The target was the chi subunit of DNA polymerase III, part of the bacterial replication machinery.

Target sequence: MTEVLFYHLQRQPLEAVLPTLVEKSLERGWRVAIESPERERLAALDDHLWTYREESFLPHGTEADPDASSQPVVLTTSPDNPNDASVRFLVDGATLSVEAARYDRIVVLFDGNDDEALAEARGQWRVAREQGFDVTYWQQDERGRWQKKA

Starting minibinder, 91 residues: NSSESKRELLIRIYQELLKMYQKDFLPIIKNEKDKEKIKELKKKYHKAAKQLLREASNEPGEDKEAMINKLKKKMEKFLKKLEKEIEKENQ

Computed backbone of the complex, before any changes:
């Protein structure tokens, strides 16, 4: 059964949170796809994943790479699954696709300080619950620790 | 199941490449002060690592330990070559 996790970004931007979650997925041996529908945002995330922390190692590519199908992490602007990922990150307003049930885990990260993004995330939350997925909702406490709220 | 065995191999190779990144690669570049050069060198390591992970995923392995050791030796050669290039540029 697909797990759908909603991460309410409030205290930290996407760039501070996303790399750590992807690292944890890699440590579990999962293949990861990251979907952002905006090309410029995807390029910025790609560069950030190379440089976000000196000690970190996060091998990745984009959907444009000729070997995308063999990459452990692939960034994409479309709902396709170019590397046969089992974990999919939906960022920058990307939404659940009709293929959502094919993933083991879907992680939705949204800007909780943007009223429109929040409303869209609530809509996606309802869709995921109606489709029978195992849905959880996460926010950071005052110390920056992720707490399950629902 | 052969899919699960391949996943376990890839996890182990990823962990070895992470260890080599932290223990062998980072010390090689620790004294580099040019931020754009540091970024370039990190990308070279990641590219080499991605190619080794691809090689492991495509090769029918007879012995997981032999495959892991082969890939570690390939990365060791890469790092020695990289270190010599950096030393020449700094002299």
């Amino acid at each position: 059964m697909t797990e759908v996790l909603f991460y309410h970004l409030q205290r930290q931007p996407l760039e501070a949170v996303l790399p750590t979650l992807v690292e944890k997925s890699l440590e579990r041996g999962w293949r990861v796809a990251i979907e952002s529908p905006e090309r410029e945002r995807l390029a910025a995330l790609d560069d950030h994943l190379w440089t976000y922390r000196e000690e970190s190692f996060l091998p990745h590519g984009t959907e444009a790479d000729p070997d995308a199908s063999s990459q452990p992490v692939v960034l994409t602007t479309s709902p396709d699954n170019p590397n046969d990922a089992s974990v999919r990150f939906l960022v920058d307003g990307a939404t659940l696709s009709v293929e959502a049930a094919r993933y083991d885990r879907i992680v939705v990260l949204f800007d909780g300080n943007d009223d429109e993004a929040l409303a869209e995330a609530r809509g996606q939350w309802r869709v995921a619950r109606e489709q029978g997925f195992d849905v959880t909702y996460w926010q950071q406490d005052e110390r920056g620790r992720w707490q399950k709220k629902a | 199941n052969s899919s699960e065995s391949k996943r376990e191999l890839l996890i182990r190779i990823y962990q070895e490449l992470l260890k080599m990144y932290q223990k062998d690669f980072l010390p090689i570049i620790k004294n580099e002060k040019d931020k754009e050069k540091i970024k370039e060198l990190k990308k070279k390591y990641h590219k080499a690592a991605k190619q080794l992970l691809r090689e492991a995923s495509n090769e029918p392995g007879e012995d997981k330990e032999a495959m892991i050791n082969k890939l570690k030796k390939k990365m060791e050669k890469f790092l020695k070559k990289l270190e010599k290039e950096i030393e020449k540029e700094n002299q």

The site centred on the target loop carrying Phe57 and Pro59, flanked by Trp50 and the acidic Glu27, Asp65 and Asp67. The binder met it with helices 1 and 2. All structures and binding outcomes here were computed, and none was measured.

## Design 1

Changing Asn1 to Glu and Leu18 to Lys in the binder was predicted to favor binding. Position 1 had no stable contact either way. On helix 1, Lys18 kept leucine's packing against target Phe57 and added a salt bridge to Glu27, plausibly because lysine offers both a hydrocarbon stem and a positive tip. This became the working design.

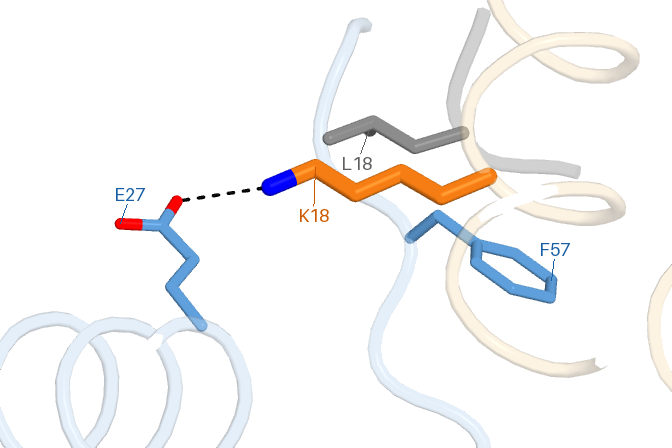
Leu18 to Lys beside target Glu27 and Phe57, with the old side chain gray, the new one orange and target residues blue. Each close-up shows one of several predicted models, with close polar atoms joined by dashes; the discussion ignores those that don't recur across predictions.

## Design 2

For Ile11 to Tyr with Lys50 to His, predicted binding deteriorated. Ile11 had rested on target Gly29, while Lys50 on helix 2 had lain against target Pro59, His60 and Gln71 and hydrogen-bonded to the His60 backbone. The variant could not be placed reliably, so its contacts were unknown. Both changes were dropped.

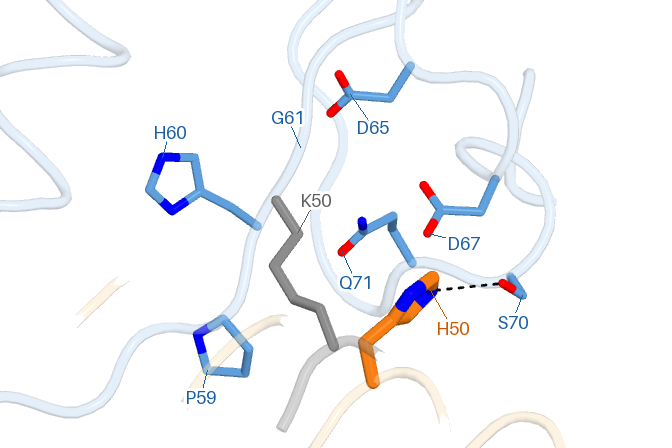
Lys50 to His near target Pro59, His60 and Gln71.

## Design 3

Given Tyr45 to Phe and Leu53 to Phe, the variant was expected to bind far better than the working design. On helix 2, position 45 stayed against target Phe57 without its hydroxyl. Leu53 had only grazed target Pro72, whereas Phe53 covered Pro59 and Pro72, and aromatic faces generally suit proline rings. Binder His46 took over the hydrogen bond to target His60, and binder Lys50 paired with target Asp65. Both changes were kept, their separate contributions unresolved.

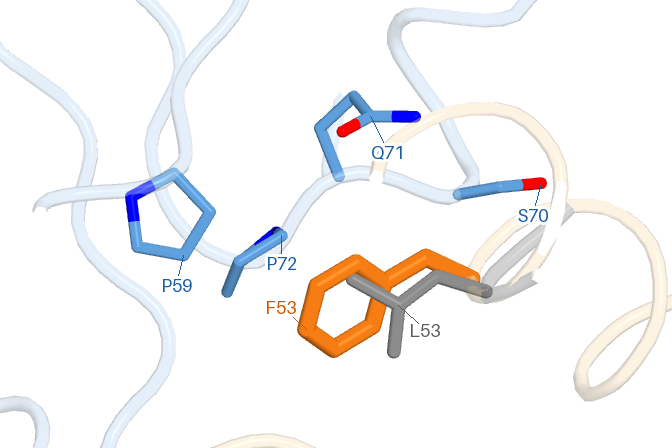
Leu53 to Phe beside target Pro59 and Pro72.

## Design 4

Changing Tyr21 to Asn and Lys42 to Glu was predicted to strongly disfavor binding. Tyr21 had spanned target Glu55, Ser56 and Phe57 and hydrogen-bonded to the Glu54 backbone, while Lys42 had brushed the same loop. No dependable pose emerged, but losing a ring and adding negative charge near acidic residues could both have hurt. Neither was kept.

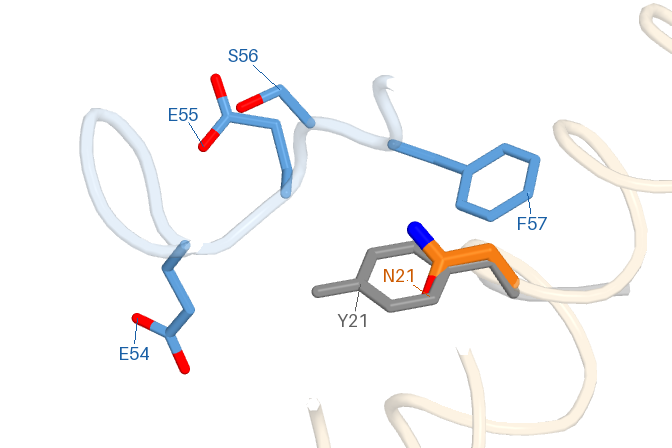
Tyr21 to Asn, overlaid on the earlier pose, with target Glu54 through Phe57.

## Design 5

With Leu17 to Met and Lys39 to Asp, computed binding weakened. Met17 touched target Phe57 as leucine had. Position 39 traded a salt bridge with target Asp47 for packing on Thr51, and binder His46 shifted from target His60 to Phe57. The lost polar contacts may have mattered, and the pair was discarded.

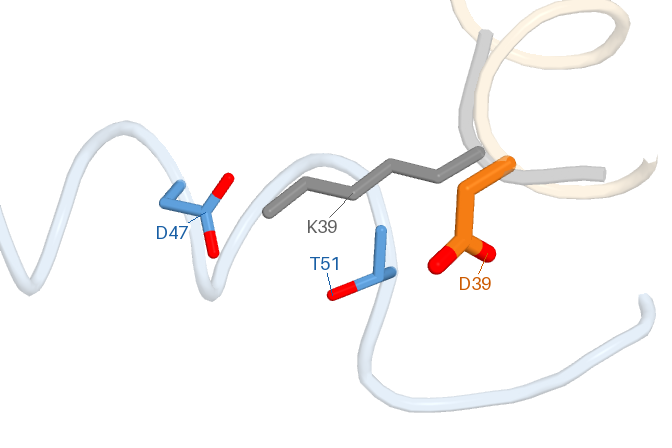
Lys39 to Asp near target Asp47 and Thr51.

## Design 6

Given Leu10 to Phe, Lys43 to Asp and Ser57 to Tyr, binding was expected to fall short of the working design. Leu10 had packed against target Arg31 and Pro72, but Phe10 only skimmed Ser70 and Pro72, suggesting a poorer fit. Position 43 lost a faint contact with target Trp50, and Tyr57 stayed on target Ser70. None was carried forward.

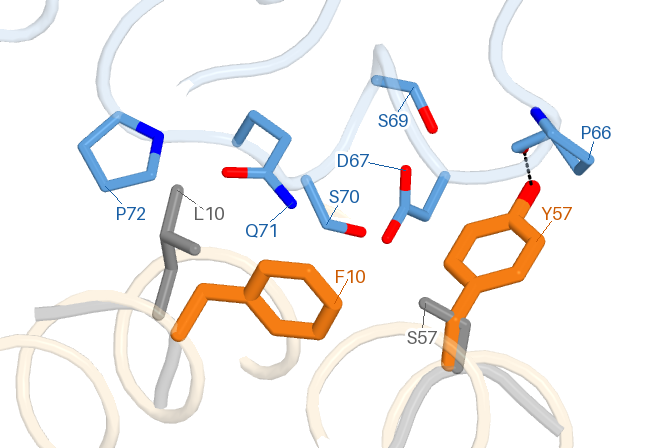
Leu10 to Phe and Ser57 to Tyr near target Ser70 and Pro72, with the old binder overlaid on the new pose.

## Design 7

Together, Arg7 to Lys, Lys39 to Phe and Arg54 to Ala strongly disfavored modelled binding. Position 7 loosened from target Gly29 and Trp30, and position 54 from target Asp67 and Ser70. Phe39 lay on target Trp50 and Thr51, giving up the Asp47 salt bridge. The losses may have added up, though no single change could be blamed. The set was dropped.

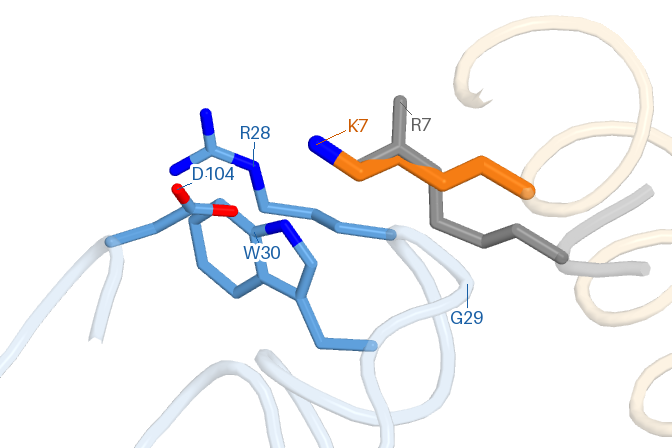
Arg7 to Lys near target Arg28, Gly29 and Trp30.

## Design 8

For Ser2 to Met, Arg7 to Lys and Ile11 to Asn, predicted binding improved greatly. Ser2 had lacked a steady partner, but Met2 packed against target Arg31 and Asp84, its backbone hydrogen-bonding to Asp84. Position 7 moved from target Gly29 and Trp30 to that same pair, forming a salt bridge with Asp84. Asn11 retained target Gly29 but lost Arg28.

The binder's amino terminus appeared to have gained an anchor. Since Lys7 had also featured in design 7, its value probably depended on the accompanying changes. All three entered the working design.

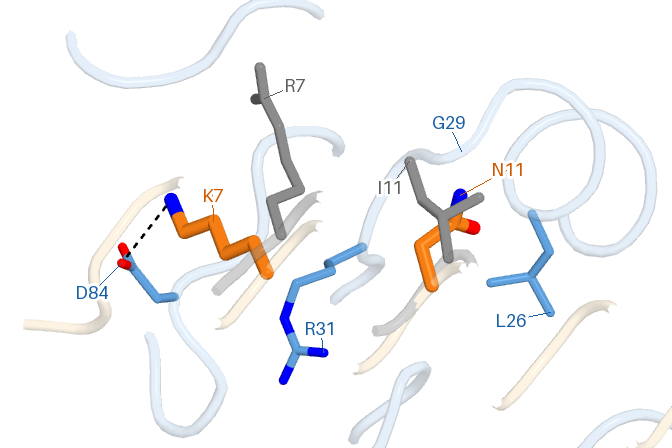
Arg7 to Lys and Ile11 to Asn near target Gly29, Arg31 and Asp84, with the old binder overlaid on the new pose.

## Design 9

Given Lys39 to Phe and Ser57 to Asp, binding was expected to roughly equal the working design. Lys39 now rested on target Thr51 with no salt bridge to lose, and Phe39 did likewise. Asp57 kept target Ser70 and added a hydrogen bond to Ser69 without evident benefit. Neither was adopted.

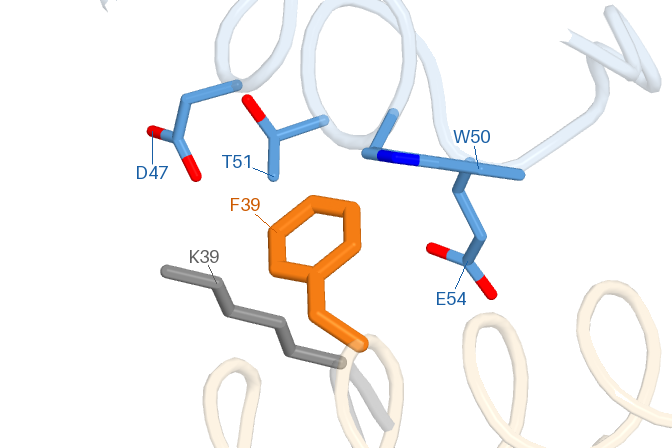
Lys39 to Phe near target Trp50 and Thr51.

## Design 10

Changing Tyr21 to Ala, Phe45 to Gly and Arg54 to Met was predicted to weaken binding sharply. Ala21 retained only target Phe57 of tyrosine's partners, and Gly45 scarcely reached that ring, which also lost binder Tyr14, Leu17 and Lys18. Met54 touched target Asp67 without the salt bridge. Dismantling the enclosure around Phe57 seemed the likeliest cause, and glycine may also have destabilized helix 2. All were discarded.

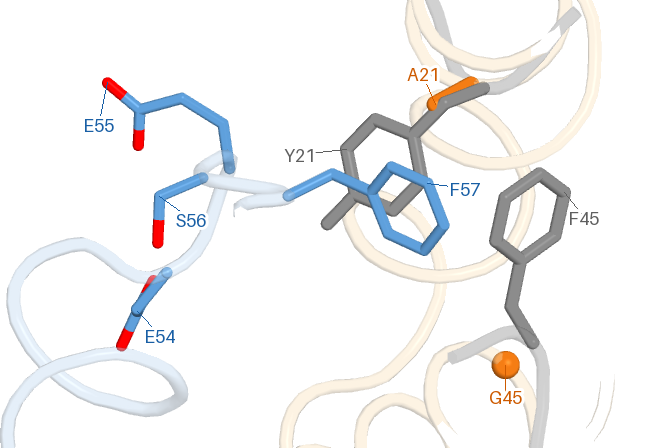
Tyr21 to Ala and Phe45 to Gly around target Glu54 through Phe57.

## Design 11

With Arg54 to Ala, Ser57 to Asp and Glu85 to Lys, computed binding held steady. Ala54 still touched target Asp67 but lost the salt bridge, which was apparently dispensable or offset by Asp57 bonding to target Ser69. Position 85, on helix 3, had no lasting contact either way. The working design stood.

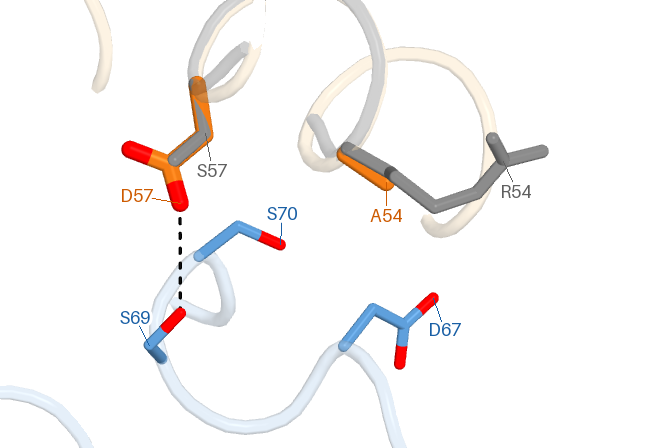
Arg54 to Ala and Ser57 to Asp beside target Asp67, Ser69 and Ser70.

## Design 12

Given Ile29 to His, Lys42 to Trp and Lys50 to Thr, binding was expected to fall far below the working design. Position 29 stayed marginal. Trp42 lay against target Thr51 and Glu54, forfeiting lysine's hydrogen bonds to the Trp50 and Arg53 backbones. Thr50 lost the salt bridge to target Asp65 and hardly reached Asp67 or Gln71. The reach and charge of either lysine may have mattered, and the set was rejected.

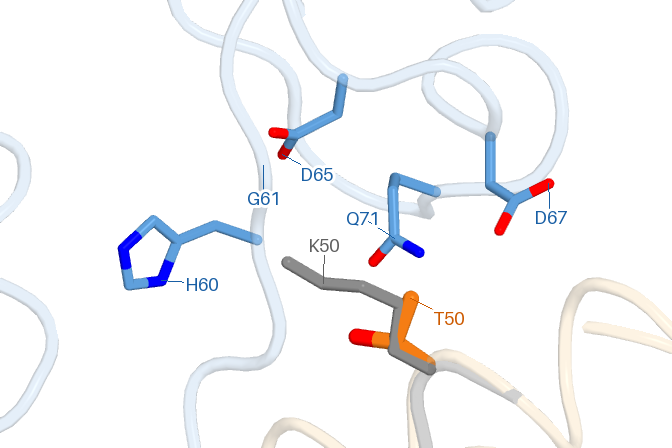
Lys50 to Thr near target Asp65, Asp67 and Gln71.

## Design 13

Changing Arg54 to Ala and Ile86 to Leu had little influence on predicted binding. Ala54 exchanged the salt bridge with target Asp67 for a hydrogen bond from its backbone to target Ser70, again suggesting a dispensable charge. Position 86 on helix 3 remained outside the interface. Neither was retained.

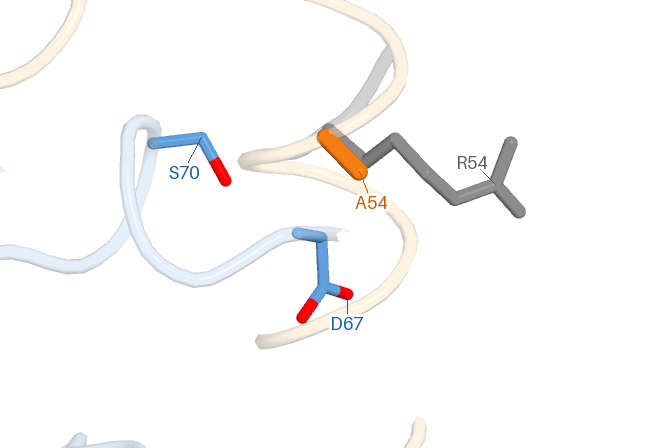
Arg54 to Ala beside target Asp67 and Ser70.

## Design 14

For Lys39 to Phe with His46 to Met, modelled binding stayed about level. Phe39 kept target Thr51 and added Glu54. Met46 preserved packing on target Trp50 and Phe57 while swapping Leu58 for Pro59, so a nonpolar chain seemed an adequate substitute for histidine. The working design was unchanged.

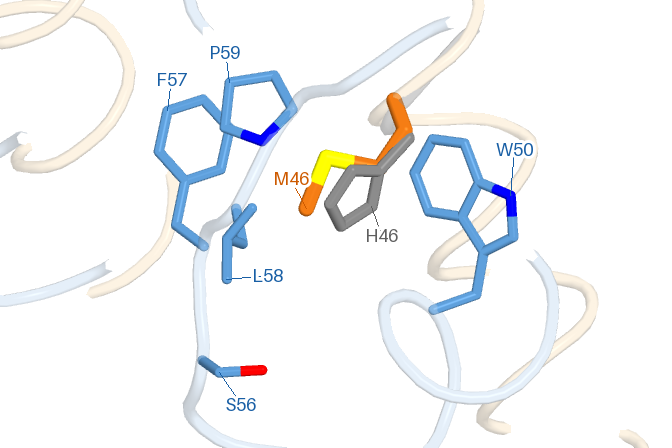
His46 to Met among target Trp50, Phe57, Leu58 and Pro59.

## Design 15

Given Lys7 to Val and Leu10 to Ile, the variant was expected to bind less well than the working design. Short, uncharged Val7 kept target Arg31 but lost Asp84 and its salt bridge. Position 10 made only glancing contact before and after, leaving position 7 the likelier cause. Both were dropped.

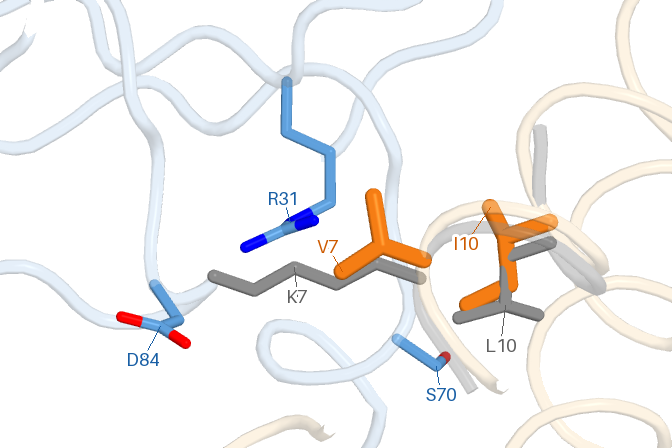
Lys7 to Val and Leu10 to Ile near target Arg31, Ser70 and Asp84.

## Design 16

Changing His46 to Val and Arg54 to Lys was predicted to be roughly neutral for binding. Like methionine, Val46 kept target Trp50 and Phe57 and traded Leu58 for Pro59. Lys54 preserved the salt bridge to target Asp67. These seemed like-for-like replacements, and neither was adopted.

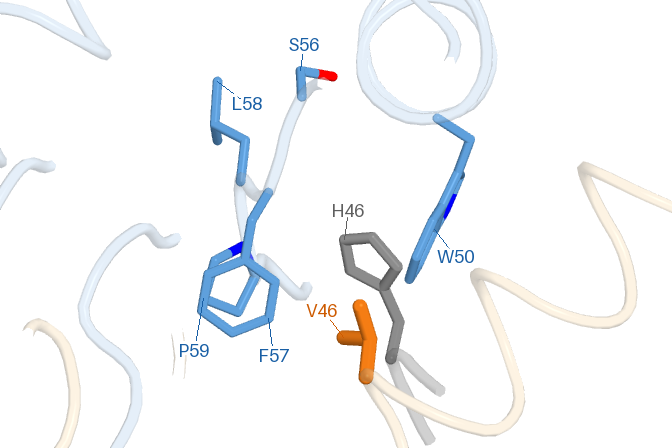
His46 to Val among target Trp50, Phe57 and Pro59.

## Design 17

With Met2 to Ile, Arg54 to Lys and Gly61 to Val, computed binding held steady. Ile2 lost target Arg31 but kept Asp84, including the hydrogen bond, which came from the binder's backbone. Lys54 again paired with target Asp67, and loop position 61 had no steady partner either way. None was kept.

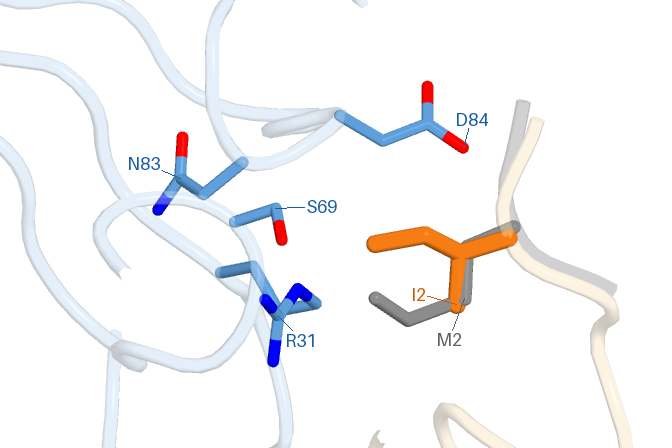
Met2 to Ile near target Arg31 and Asp84.

## Design 18

Given Ile29 to Met and Arg54 to Asn, binding was expected to about match the working design. Position 29 still only brushed target Glu54. Asn54 behaved much as alanine had, touching target Asp67 without a salt bridge and bonding through its backbone to target Ser70. Neither was carried forward.

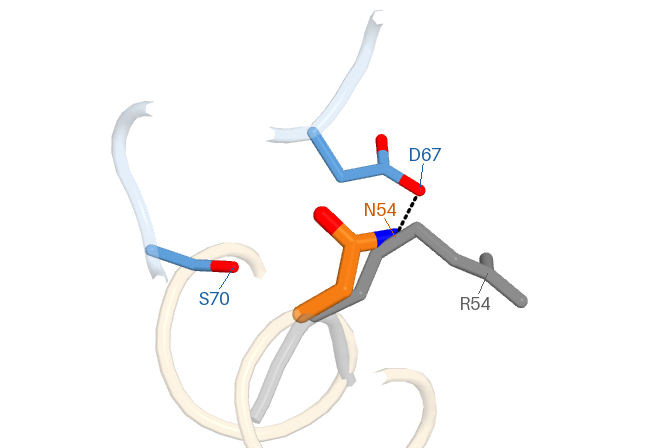
Arg54 to Asn beside target Asp67 and Ser70.

## Final design and lessons

Design 8 was the best overall, with a confidently modelled interface and far better predicted binding than the start. It carried Glu1, Met2, Lys7, Asn11, Lys18, Phe45 and Phe53.

Final sequence: EMSESKKELLNRIYQELKKMYQKDFLPIIKNEKDKEKIKELKKKFHKAAKQLFREASNEPGEDKEAMINKLKKKMEKFLKKLEKEIEKENQ

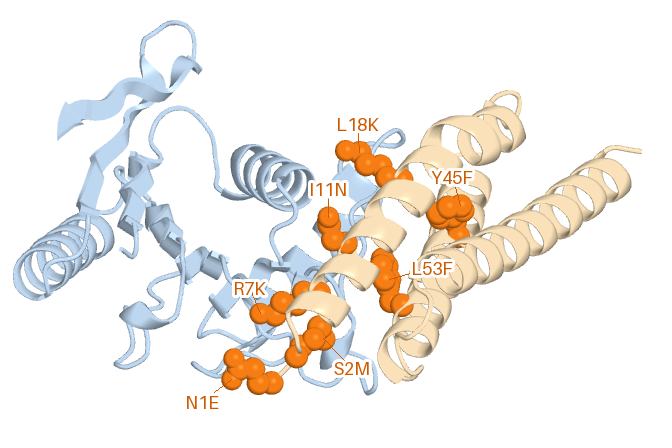
The final complex, with the target pale blue, the binder pale orange and side chains differing from the start as orange spheres.

The predictions favored enclosing target Phe57 with aromatic and aliphatic side chains, here binder Tyr14, Leu17, Lys18, Tyr21, Phe45 and Ala49, and covering target Pro59 and Pro72 with a ring at binder position 53. Around that core, they favored binder lysines at 7, 18 and 50 facing target Asp84, Glu27 and Asp65 respectively, Lys42 bonding to the target backbone, and Met or Ile at binder position 2.

Binder position 46 accepted His, Met or Val, and in the final background position 54 needed no charge. Because changes always came in groups, these assignments remained inferences. The predictions disfavored designs that stripped the rings from binder positions 21 and 45, shortened Lys7 or Lys50, replaced Lys42, or put acidic residues at 39, 42 or 43, facing this largely acidic site.